# Minibinder recognition of a Streptosporangium nitroreductase/quinone reductase

The target was a nitroreductase/quinone reductase family protein from Streptosporangium.

Target sequence: MIEKILHMPLQPYREAAYALRVIQTRGRHTGQLRRTPIAVVQLSGAHYLVAPNRQRQWVKNLLASGECYVHGEEKAPSRTFLVEGEEAARVIRTYLSVLDLPFATEAFPFGAGDSLETIVPHTVHTAVFRLEPAEGEGEAAFDPAVEV

Starting minibinder: MKSMYEIIKEAVKYIKNEEEAEAFYMLLKRISKEERKEIKEEVKKELKKVKEKYGDLSKQIEKIEKFLE

Backbone model:
Amino acid sequence: MIEKILHMPLQPYREAAYALRVIQTRGRHTGQLRRTPIAVVQLSGAHYLVAPNRQRQWVKNLLASGECYVHGEEKAPSRTFLVEGEEAARVIRTYLSVLDLPFATEAFPFGAGDSLETIVPHTVHTAVFRLEPAEGEGEAAFDPAVEV
Amino acid sequence: MKSMYEIIKEAVKYIKNEEEAEAFYMLLKRISKEERKEIKEEVKKELKKVKEKYGDLSKQIEKIEKFLE
Repeated sequence: MIEKILHMPLQPYREAAYALRVIQTRGRHTGQLRRTPIAVVQLSGAHYLVAPNRQRQWVKNLLASGECYVHGEEKAPSRTFLVEGEEAARVIRTYLSVLDLPFATEAFPFGAGDSLETIVPHTVHTAVFRLEPAEGEGEAAFDPAVEV
Repeated sequence: MKSMYEIIKEAVKYIKNEEEAEAFYMLLKRISKEERKEIKEEVKKELKKVKEKYGDLSKQIEKIEKFLE
């Protein structure tokens, strides 16, 4: 699956939409690099990863490491920041409305039609990570040529 | 260079977890309705094999099958 996705043209980012990417995380127990296909949401010019809960393996890995590599982006690895509250609620609502994927939307105890006030209390149980380029250009955190 | 819908026909064979099932759905949405119709029968055949091999993905696979109809 991953190799097939990596042979495709990159889906362009659009505001208030998603693009399919492959992220690379470090396993929290093994230190081994793992690749996961995932939707990246762009909202207000920022990029986000979304999960309905914190039990998915890639979520646990990001909570431990605070970084990932986004394949197809030529910069150093991105830092990841767990966000909660209104920022997270806006991102999740956008995700639910644009992904239009019944089994993804069913995983949340709310929907795209709910108010931010309804969604905000759930953000301590969901996972939303803001992606930011690493300061100092990252020394040699990931080498995409080794991992392809 | 392989076309996107040709890559999608091959990618379906490798679905093994929830994230990859979600990604496959996202791939299907990148091609036209006409292109989905063209690959529909082959993709449905492979999805049946995935569902048989990975029973815990049955709900996700059934929703993808419904999207193709």

All structures and binding effects described here were computed, and none was measured.

## The first helix and the target's N-terminus

The I7L change in the binder was predicted to strengthen binding to the target. In the binder's first helix, I7 had rested against target K4 and M8, whereas L7 kept M8 and exchanged K4 for H7. Leucine branches farther from the backbone than isoleucine, which may have suited this patch better. Elsewhere, binder L27 reached target I5 and binder E19 gained a hydrogen bond to target W58, although a few other contacts lapsed. This mutant became the current lead.

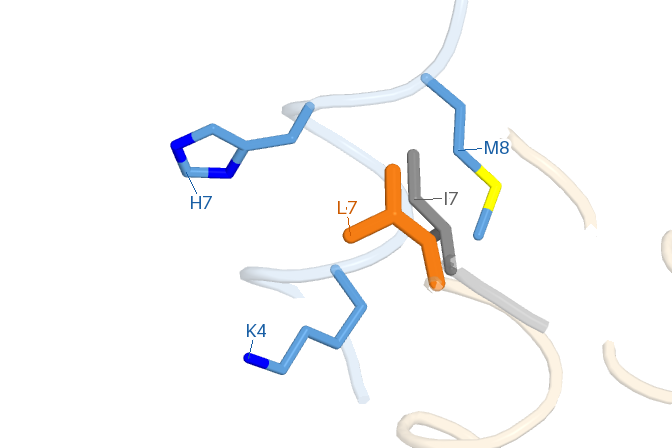
Binder change I7L beside target K4, H7 and M8, with the old side chain in gray, the new one in orange and target residues in blue. The close-ups each come from a single predicted structure, whose polar contacts are dashed; the text goes by what most predictions agree on, which may be fewer bonds.

Combining L7I with A11K gave what was likely a far poorer binder than the current lead. No reliable bound structure emerged. Because L7I merely restored the starting residue, the lysine was the probable cause. Binder A11 had sat against target K4, and its replacement would have brought both bulk and a like charge to that spot.

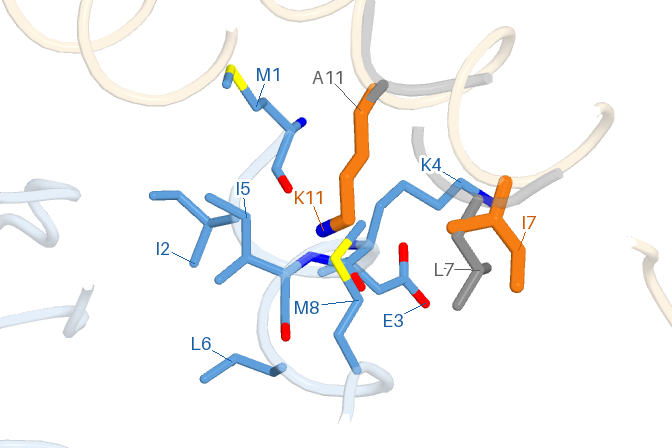
L7I and A11K, overlaid on the earlier design's pose, with the target's N-terminal residues, including M1, K4 and M8.

For the L7W and I8L mutant, predicted affinity fell far below that of the current lead. Binder W7 touched target K4 but gave up H7 and M8, and L8 lost the faint contact that I8 had made with target M8. Binder R30 also lost its hydrogen bond to the backbone of target P9. The tryptophan may have been too large to fit where leucine had, but the effects of the two changes could not be separated.

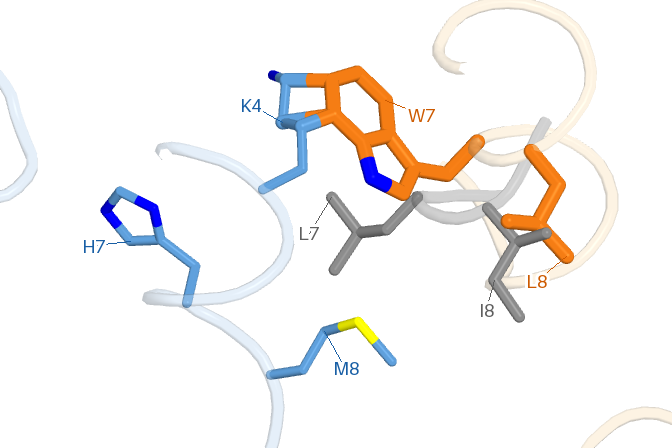
L7W and I8L with target K4, H7 and M8.

## The start of the second helix and its surroundings

Together, E19L and E20M severely compromised predicted affinity, and the complex could not be modelled with confidence. In the current lead, binder E19 lay against target T36 and W58, with a hydrogen bond to W58 and a salt bridge to R56. Binder E20 lay against target M1 and P37. Replacing both glutamates with nonpolar residues may have removed useful charge complementarity, though neither change could be blamed individually.

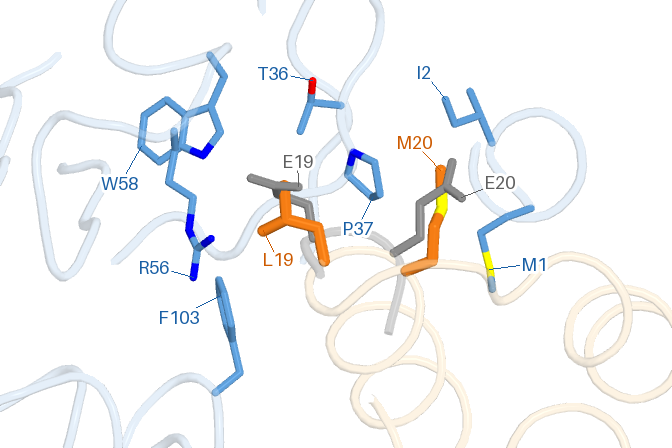
E19L and E20M among target M1, T36, P37, R56 and W58.

A11I, in the neighboring first helix, and Q60K, in the fourth, were jointly predicted to weaken binding. Binder I11 added target M1 and M8 to the alanine's contact with K4, but the binder lost its contacts from L7 to target H7, from F24 to target M1 and from L27 to target I5. The larger residue may have gained its contacts at its neighbors' expense. Meanwhile, binder K60 still touched target F103, as the glutamine had, but put a positive charge near target R56. Either effect could have contributed.

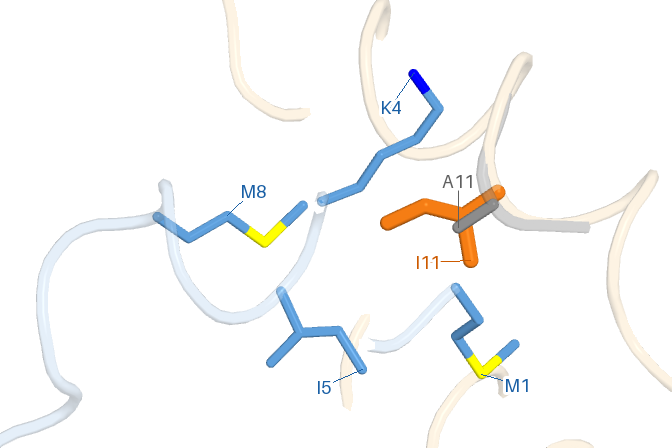
A11I with target M1, K4, I5 and M8.

A11D alone likely made a much poorer binder than the current lead. Aspartate might seem a natural partner for target K4, which the alanine touched, yet the mutant had no dependable binding geometry. Lysine, isoleucine and aspartate had now all appeared in poorer mutants, suggesting that binder position 11 had little room and was costly to fill with a charge of either sign.

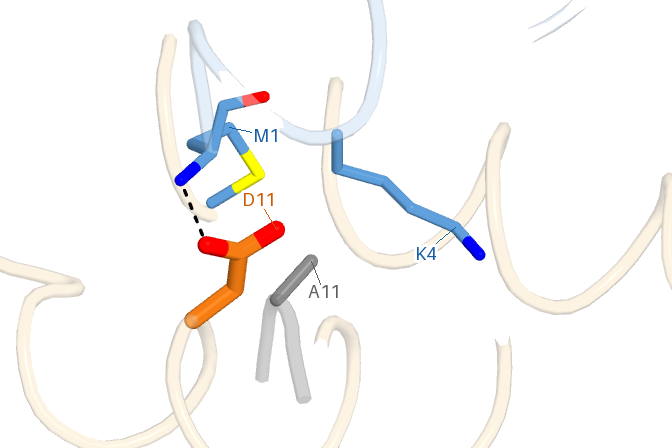
A11D next to target M1 and K4.

With E19Y, E20D and Y25R combined, expected affinity dropped steeply, and the binder's placement again became uncertain. The changes removed the glutamate that paired with target R56, shortened the one lying on target M1 and P37, and put a cation in place of the binder ring that touched target L101 and F103. Any of these could have mattered. Keeping a negative charge at binder position 20 was not enough to preserve the interface.

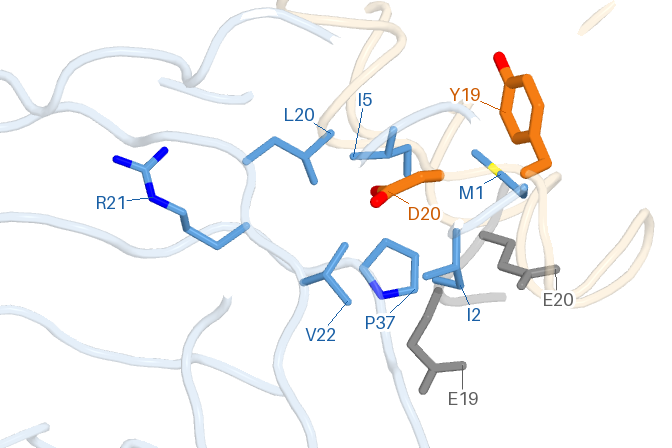
E19Y and E20D, superimposed on the earlier design's pose, near target M1, I2, I5, L20 and P37.

## The target surface from L99 to E106

The paired changes E22M and K63Q boosted predicted affinity. Binder E22, in the second helix, had formed a salt bridge with target R56 while touching F103. M22 instead settled among target L99, F103 and A104, a nonpolar patch that plausibly suited methionine better than a carboxylate. Target R56 found another partner in binder E18.

In the fourth helix, binder Q63 gave up the lysine's salt bridge to target E106, stayed against P102 and F103, and formed a hydrogen bond to the F103 backbone. The side chain of binder Y25 also gained a hydrogen bond to target D100. The benefit could not be divided between the two changes, and both were carried into the new lead.

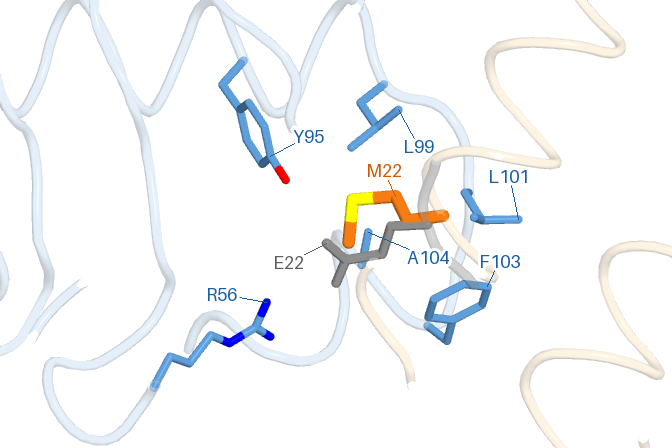
E22M with target R56, L99, L101, F103 and A104.

Y25H left predicted binding essentially unchanged. Midway along the binder's second helix, Y25 had hydrogen-bonded to target D100 and leaned on L101. Histidine touched both without making the hydrogen bond, and binder M22 slipped away from target L99. A smaller ring apparently served about as well, and the lead kept its tyrosine.

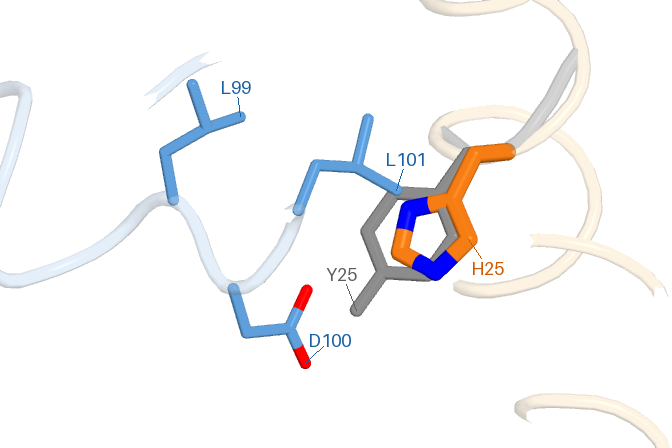
Y25H beside target L99, D100 and L101.

Y25K, at the same position, was likely a far poorer binder than the current lead. The lysine still touched target L101 but made no salt bridge with D100, despite their opposite charges. Farther away, binder M4 and L7 lost their hold on target M8, and L7 also left target H7. Considered with the histidine mutant and the earlier arginine-containing one, this suggested that a flat ring seated the binder better than a flexible, positively charged chain.

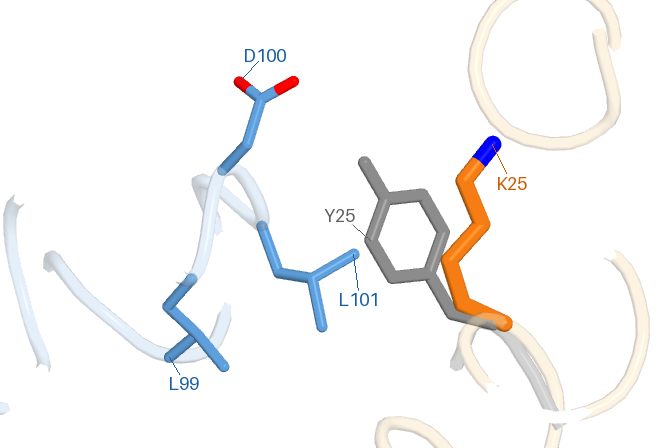
Y25K beside target L99, D100 and L101.

For the mutant combining S3K, A21V and K59Y, predicted affinity rose above that of the current lead. In the binder's second helix, A21 had only grazed target F103, whereas V21 packed against it. In the fourth helix, K59 had made no lasting contact, whereas Y59 met target F103 and hydrogen-bonded to E106. Binder position 3, in the opening loop, had no persistent contact as serine or lysine. Fuller enclosure of the F103 ring was a plausible explanation, although no change was tested alone. All three entered the lead.

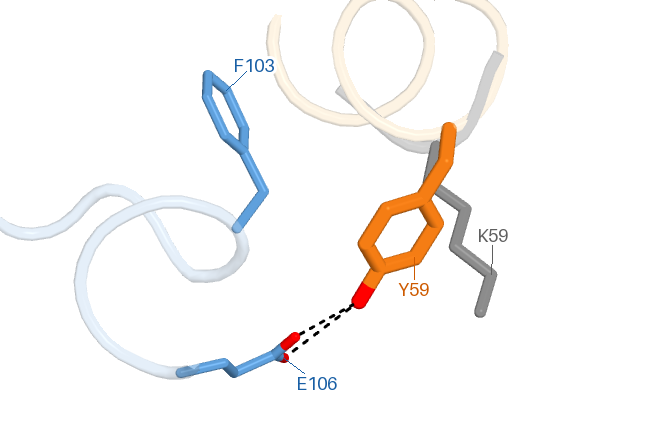
K59Y with target F103 and E106.

## The second helix against target P37

The A23L change reduced predicted affinity. Binder A23 had fitted against target P37, and leucine kept that contact while reaching target M1. However, binder F24 lost target M1 and binder E19 lost target T36. Much as at position 11, a larger side chain seemed to disturb its neighbors, and a new contact between binder M22 and target L101 did not make up the difference.

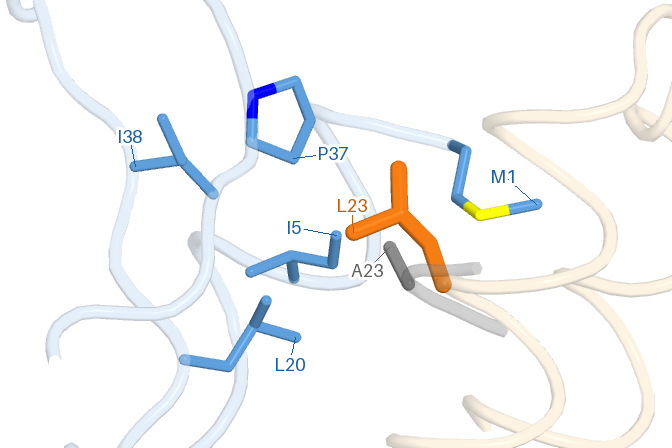
A23L among target M1, I5, L20, P37 and I38.

E19T was predicted to leave binding about where it was. By this stage binder E19 had no steady polar bond to the target and simply rested on T36, and threonine rested on neighboring P37 instead. The glutamate's charge therefore seemed dispensable in this lead. That cast some suspicion on the E20 changes in the earlier mutants that replaced both glutamates, though those also had larger residues at position 19. E19T was not adopted.

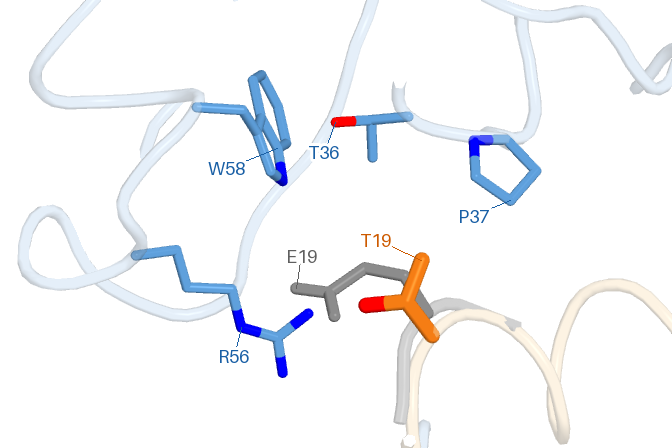
E19T with target T36, P37, R56 and W58.

## The interface rim and the third helix

M4S with Y25H gave a binder likely on par with the current lead. At the start of the binder's first helix, M4 had packed against target M8, while serine only brushed M8 and P9. Binder H25 kept target L101 and again lacked the hydrogen bond to D100. Neither lost interaction appeared essential, and the lead stayed as it was.

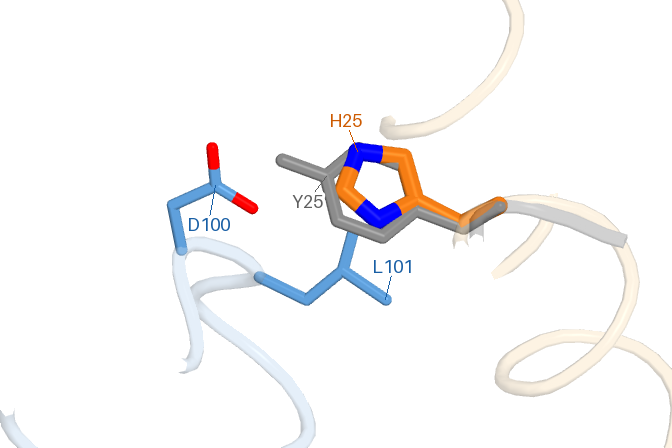
Y25H with target D100 and L101.

For the M4S and K44L mutant, modelled affinity stayed roughly level. Binder S4 again made only glancing contact with target M8 and P9, and position 44, in the binder's third helix, did not engage the target as lysine or leucine. Binder L7, I8 and L27 may have covered target M8 well enough without the methionine. Neither change was kept.

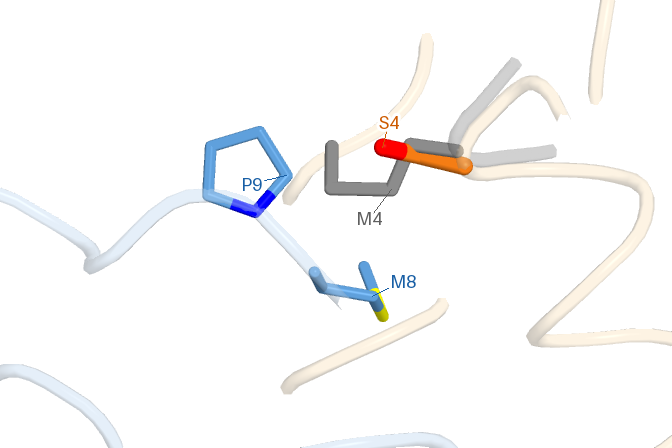
M4S near target M8 and P9.

The K37E change spared predicted affinity. This third-helix position of the binder had no stable contact with the target before or after, which probably explained why reversing its charge mattered so little. It was not carried forward.

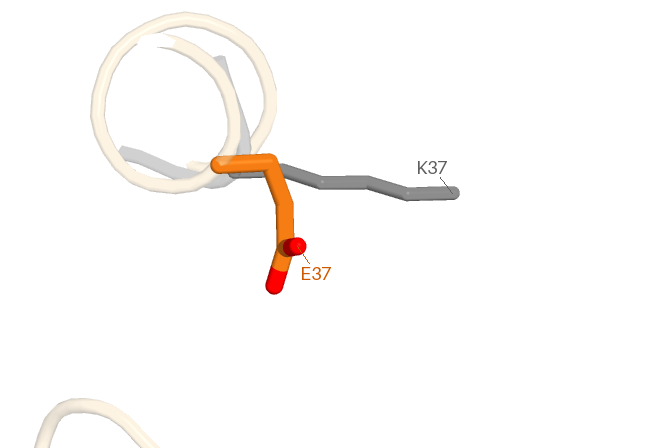
K37E, with no target residue close enough to be drawn.

## The assembled interface

The best design overall carried S3K, I7L, A21V, E22M, K59Y and K63Q. It was predicted to bind far better than the starting minibinder, and its interface was modelled with confidence.

Final minibinder: MKKMYELIKEAVKYIKNEEEVMAFYMLLKRISKEERKEIKEEVKKELKKVKEKYGDLSYQIEQIEKFLE

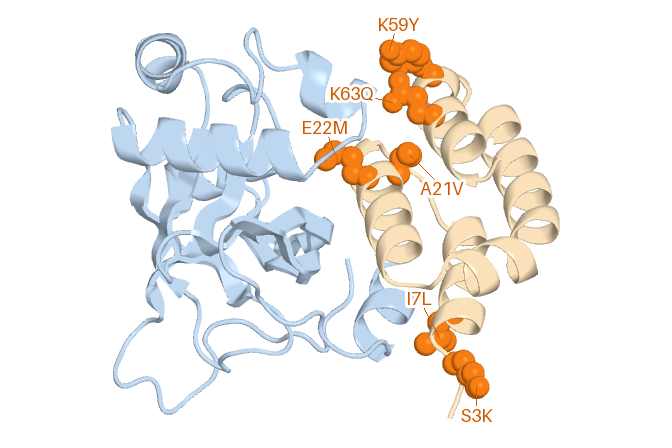
The whole final complex, with the target in pale blue, the binder in pale orange and the side chains that differ from the start as orange spheres.

The predictions favored a binder that covered two largely nonpolar regions of the target. Around target F103, they favored V21 and M22 from the binder's second helix, with Y59, Q60 and Q63 from the fourth. These combined nonpolar packing with hydrogen bonds from uncharged side chains to target E106 and the F103 backbone, although their benefits were seen only in combination. Binder position 25 was best served by a ring, tyrosine or histidine, against target L101.

In the other region, the predictions favored leucine at binder position 7 against target H7 and M8, and small alanines at positions 11 and 23 against target K4 and P37. Binder E20 was safest left in place, though it was never changed alone. The final model also placed binder M26 and L27 around target L20, K29 in a salt bridge with target D100, and R30 at the backbone of target P9, but none of these was varied.

The predictions argued against bulk or charge at binder position 11, bulk at 23 and a flexible cation at 25, and more tentatively against tryptophan at 7 or replacing both glutamates at 19 and 20. They tolerated the changes tried at 4, 37 and 44, as well as threonine at 19. Extra contacts were favored only where the surrounding packing survived.